The target was a methyltransferase small domain-containing protein from Pseudomonadota.

Target sequence: MNDHRVARLVDLGNFLKSRHYEFTTPTPLTHHRVLRNRVEKAARDLRDIFGWNLPFDGALLPLPLRDKLVSEGLTQQQDTGMYQSMVRVSSLGGELYAHSRFPTSEADAVFFGPDTYRFAALIAQELAAHPLGAYGRILDMGCGGGPGGIVAARSAGGSVDELVLADINPEALALAKANARLAQVEFCTFVQSDLFQGITGDFDLIVSNPPYLVDADKRTYRHGGGNFGEGLSQRILEQSIAHLRPGGRLILYTGSAVVQGVDAFSEWAAGIAARTGCAFTRREIDPDVFGEELDRPEYAGVDRIAAIGLVVQRRPA

Starting minibinder: MSDDEDQEELLEEMFERAVEAYHKGNPEQKRAAAGALMMIQRGMMTEEIFEEFLEQYEALSRR

All structures and binding effects described here were computed, and confirming them would take experiments.

## Step 1: L37V + M45K

Binder L37, in helix 2, lay against target F290, and loop residue M45 against target F228. The variant ranked far lower than its parent, the starting design, and could not be placed reliably on the target. Shortening one nonpolar side chain and charging another may have weakened these aromatic contacts.

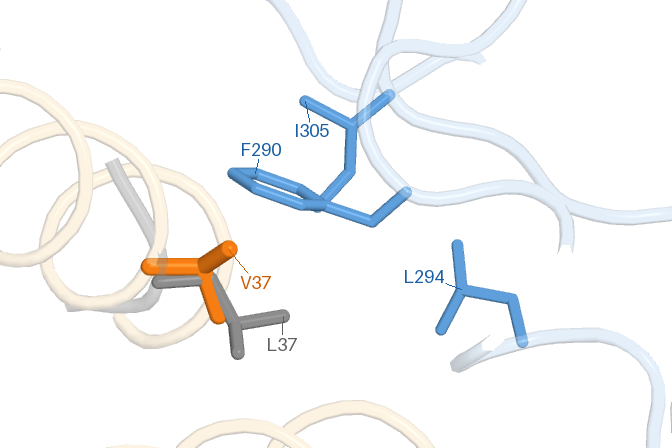
L37V beside target F290, L294 and I305, with old side chains gray, new ones orange and target residues blue. Each close-up shows one of several predicted models, with close polar atoms joined by dashes; some don't hold up in repeat predictions, and the text doesn't count them.

## Step 2: Y22L + K30F

In helix 1, binder Y22 touched target L294, D303 and I305 and hydrogen-bonded to the R304 backbone. K30, in helix 2, met target V259 and formed a salt bridge with D303. This pair also ranked far lower, with no dependable binding pose. Losing the ring, the positive charge or both could have been responsible.

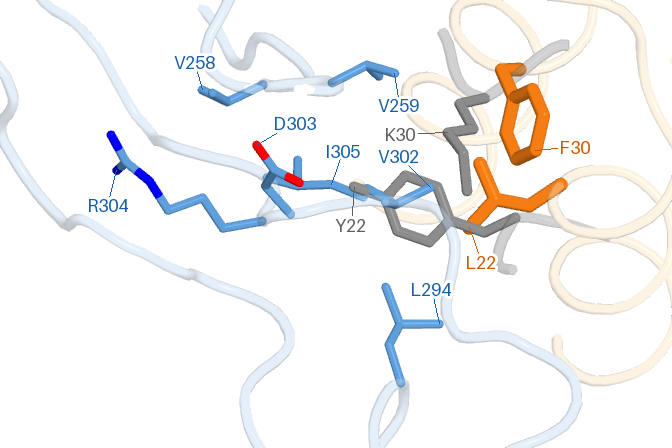
Y22L + K30F near target V259, L294, D303, R304 and I305.

## Step 3: M38L + A59E

Binder M38, in helix 2, sat among target Y212, F290 and I305, while A59, in helix 3, made no lasting contact. The variant ranked higher and became the parent. L38 kept methionine's partners and added target G255; E59 stayed off the interface. Branched, less flexible leucine plausibly fitted this nonpolar site better, although neither replacement was tested alone.

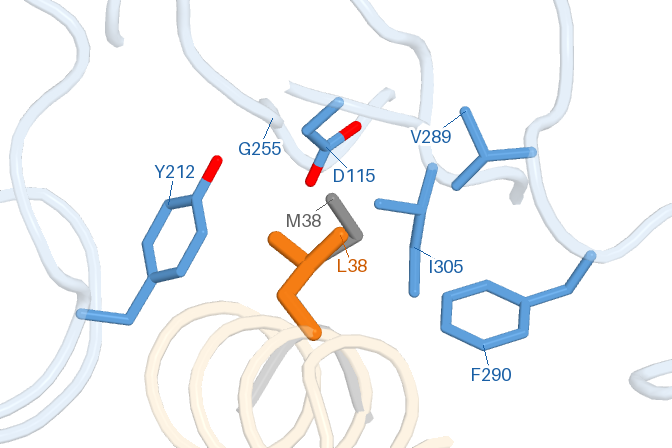
M38L among target Y212, G255, F290 and I305.

## Step 4: F15L + A32Y

Binder F15, in helix 1, rested on target F290 and E293, and A32, in helix 2, only grazed target F228. The ranking was essentially unchanged, so the parent stayed. L15 made only faint contact with target L29 and F290, whereas Y32 settled against L213 and F228. Gaining one ring may have offset losing the other.

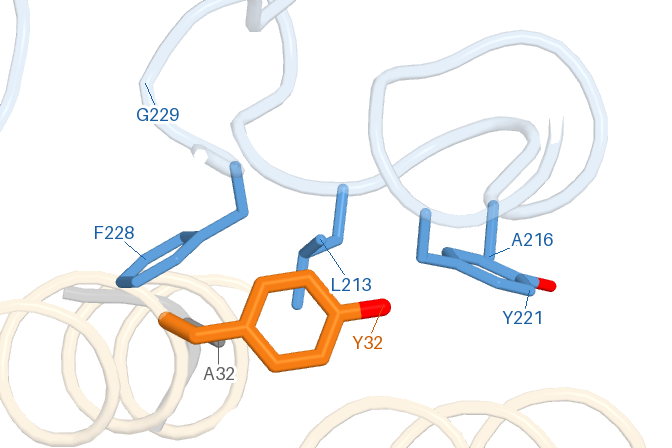
A32Y beside target L213 and F228.

## Step 5: F15I + H23L + K30G

Binder F15 touched target F290 and E293. H23, also in helix 1, met target Y299 and hydrogen-bonded to the L294 backbone, while K30 contacted V259 and paired with D303. The variant ranked far lower, and its placement was uncertain. Glycine removes the salt bridge and tends to destabilize helices, making K30G a suspect, though the other replacements may have contributed.

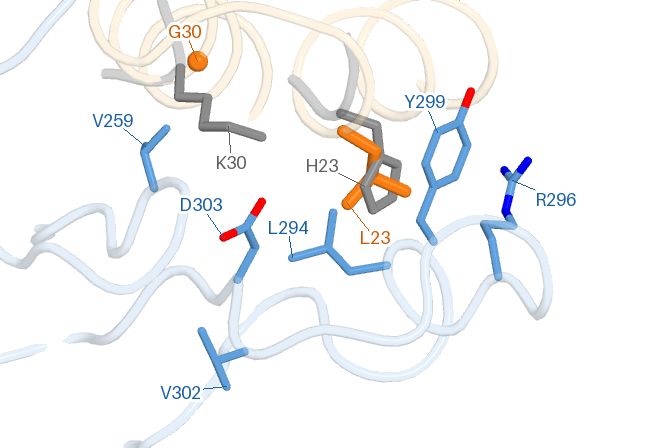
H23L + K30G near target V259, L294, Y299 and D303.

## Step 6: R31E

Binder R31, in helix 2, formed a salt bridge with target E230. Reversing its charge ranked lower. E31 found a hydrogen bond to target N227 but remained close to E230, so repulsion probably took the place of attraction.

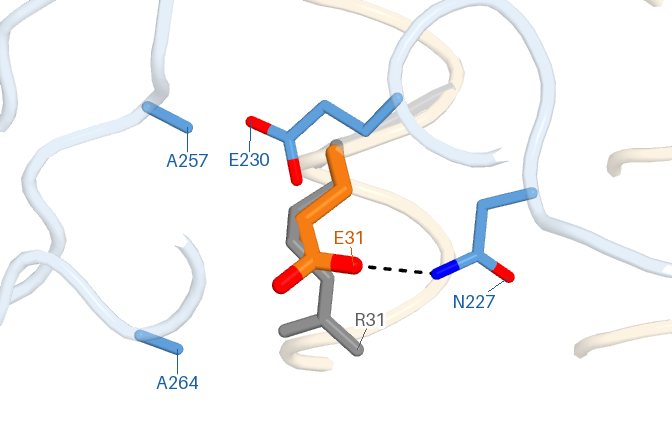
R31E beside target N227 and E230.

## Step 7: Q7K + E8Y + H23L

Early in helix 1, binder Q7 touched target P103, and E8 met H32 and formed a salt bridge with R36. H23 still contacted target Y299 and the L294 backbone. Ranking higher, this variant became the new parent. K7 reached target P103 and T104, Y8 nestled among H31, H32, F102 and P103, and L23 lay against L294, R296 and Y299. Binder D4 also gained a salt bridge with target R101. Broader packing apparently outweighed the lost polar bonds, but no replacement could be credited individually.

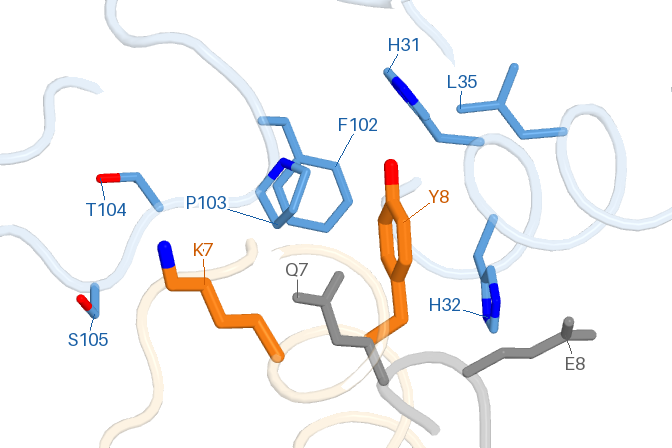
E8Y + Q7K near target H31, H32, F102, P103 and T104.

## Step 8: Y8G + E12D + G43V

Binder Y8 occupied its patch around target H32 and F102. One turn along, E12 touched target L29, hydrogen-bonded to H32 and paired with R36, while loop residue G43 skimmed P28 and F102. The result ranked far lower, and the binder shifted position. G8 made only a backbone hydrogen bond to target H32, D12 kept just the salt bridge, and V43 brushed P28. Stripping side-chain contacts from helix 1 likely loosened its hold.

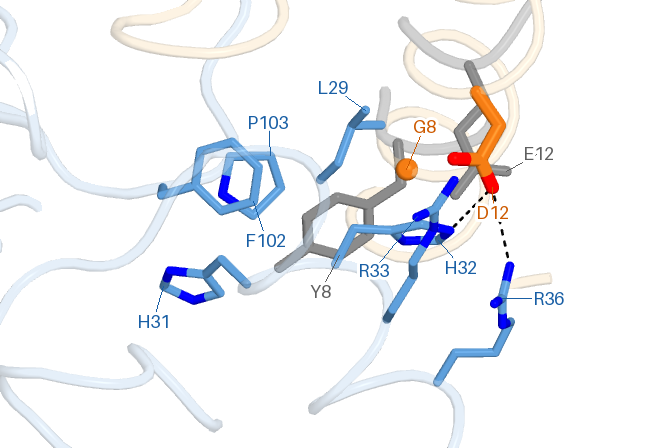
E12D + Y8G near target L29, H32, R36 and F102.

## Step 9: E28L + L37I + L60Y

Binder E28, in helix 2, had marginal contact with target N227, L37 touched F290, and L60, in helix 3, had no consistent partner. The combination ranked far lower. Yet I37 met both target F290 and I305, while L28 and Y60 grazed N227 and F228, respectively. Binder L11 and Q41 lost some packing, but the contacts did not explain so large a drop.

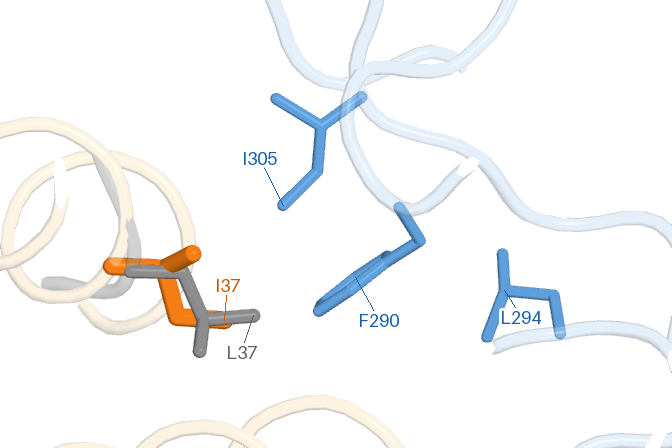
L37I beside target F290, L294 and I305.

## Step 10: Y8L + Y22L

Binder Y8 touched target H31, H32, F102 and P103, while Y22 contacted L294, D303, I305 and the R304 backbone. With both rings removed, the design ranked far lower. L8 lost only target H31, but L22 gave up all of tyrosine's partners and met Y299 instead. This suggested that position 22 was the greater liability.

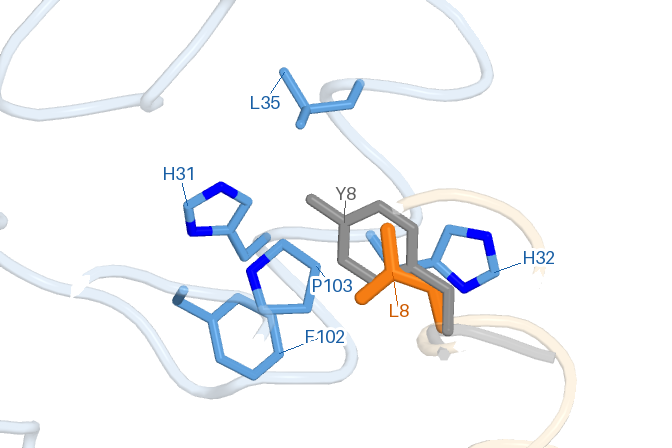
Y8L among target H31, H32, F102 and P103.

## Step 11: Y22F

This replacement removed only the hydroxyl from binder Y22, which lay against target L294, D303 and I305 and hydrogen-bonded to the R304 backbone. It ranked higher and was carried forward. F22 packed against the same residues, now including R304, and binder L37 gained contact with target I305. The ring evidently mattered more than the hydrogen bond, which may not have repaid the cost of taking a hydroxyl out of water.

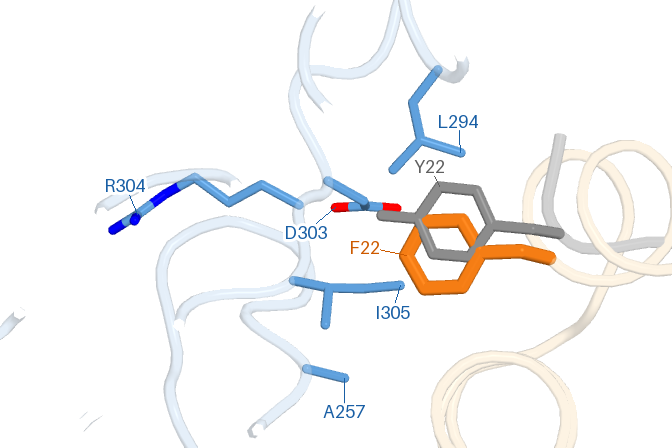
Y22F among target L294, D303, R304 and I305.

## Step 12: L23R

Binder L23 rested against target L294, R296 and Y299. Arginine here ranked lower. It retained only the Y299 packing and brought a positive charge near target R296, which lost its salt bridge with binder E16. Repulsion and poorer packing were the likely causes.

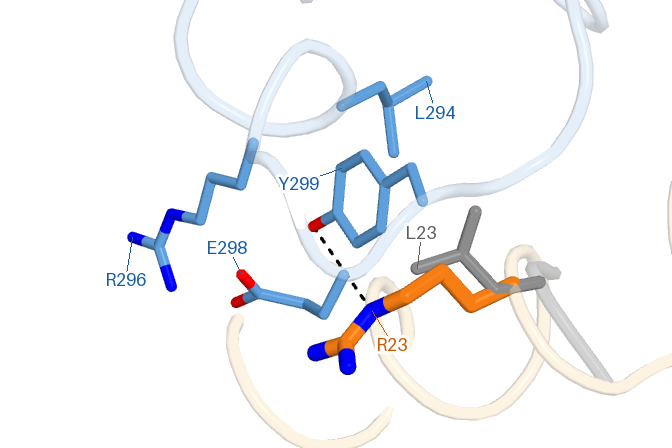
L23R beside target L294, R296 and Y299.

## Step 13: D4L + F22L

Binder D4 paired with target R101 and touched P103, while F22 occupied the site beside L294 and I305. The variant ranked far lower. L4 met target F102 and P103 but could not form the salt bridge, and L22 left its site for V302. Every variant with leucine at 22 had now fallen sharply, though always alongside another replacement.

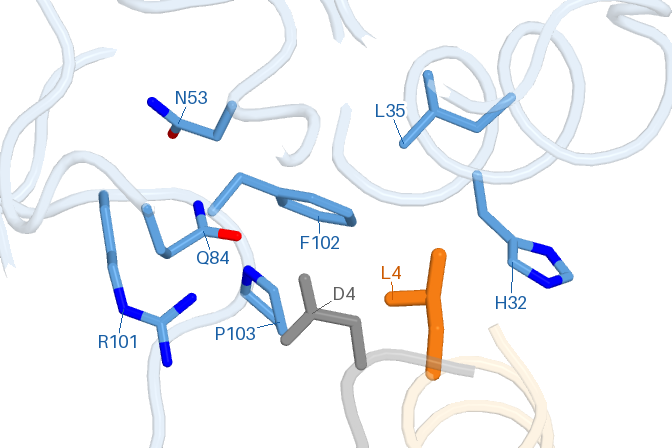
D4L near target R101, F102 and P103.

## Step 14: R42K + E48Y

At the end of helix 2, binder R42 touched target F111 and Y212, formed a salt bridge with D115, and hydrogen-bonded to N209 and the P210 backbone. E48, in helix 3, had no stable contact. The pair ranked about level with the parent and was not kept. K42 preserved the bonds to target D115 and N209 and packed against P211, while Y48 only brushed K218. Keeping the positive charge may have been sufficient.

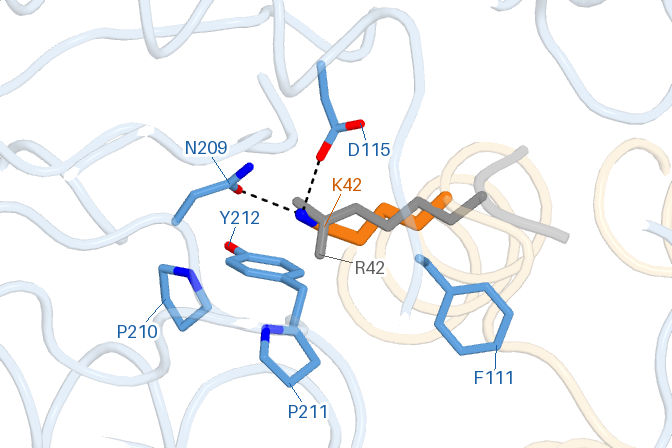
R42K near target F111, D115, N209 and P211.

## Step 15: D4E

Binder D4 still paired with target R101 and touched P103. Lengthening it made no appreciable difference in rank, and the parent was retained. E4 instead hydrogen-bonded to target H32 and touched L35, while binder E5 gained a salt bridge with target R36. This end of the helix seemed able to trade polar partners at little cost.

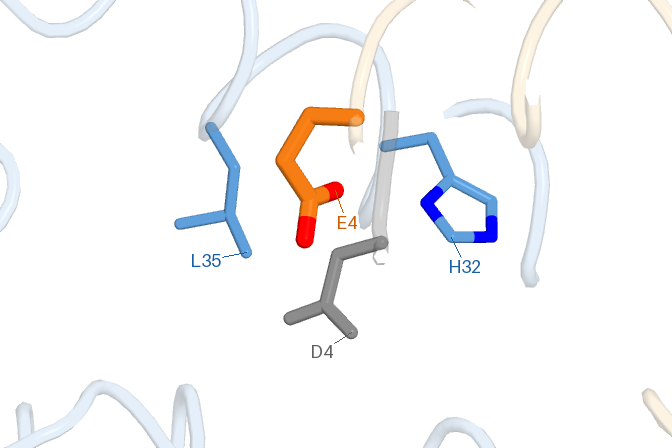
D4E near target H32 and L35, with the old binder laid onto the new pose.

## What the predictions favored

The best design came from step 11 and carried Q7K + E8Y + Y22F + H23L + M38L + A59E. It ranked far higher than the start, with a confidently predicted interface.

Final sequence: MSDDEDKYELLEEMFERAVEAFLKGNPEQKRAAAGALLMIQRGMMTEEIFEEFLEQYEELSRR

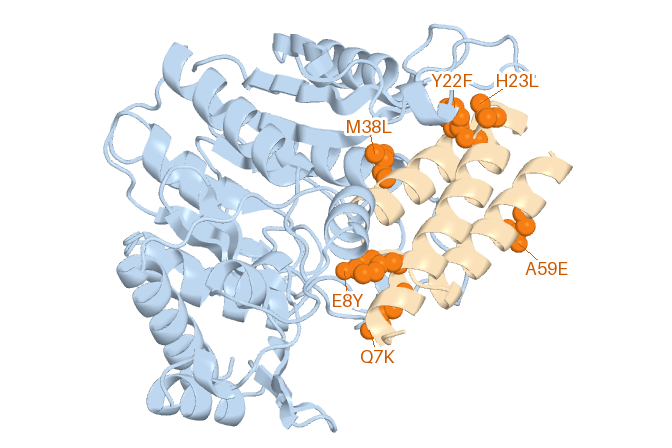
The final complex, with the target pale blue, the binder pale orange and side chains that differ from the start as orange spheres.

The predictions favored nonpolar packing along the binder's first two helices. Binder position 22 suited an aromatic ring against target L294 and I305, with phenylalanine preferred to tyrosine. The best design also placed tyrosine at 8 among target H31, H32, F102 and P103, leucine at 23 beside Y299, and leucines at 37 and 38 against F290.

Complementary charges accompanied this packing: positive side chains at binder 30, 31 and 42 faced target D303, E230 and D115, and glutamates at 12 and 16 faced target R36 and R296. Lysine appeared acceptable at 42, as did either acidic residue at 4.

Isolated replacements argued against a negative charge at binder 31 or a positive one at 23. Combined replacements, less conclusively, argued against leucine at 22, glycine at 8, valine or isoleucine at 37, and the loss of lysine at 30.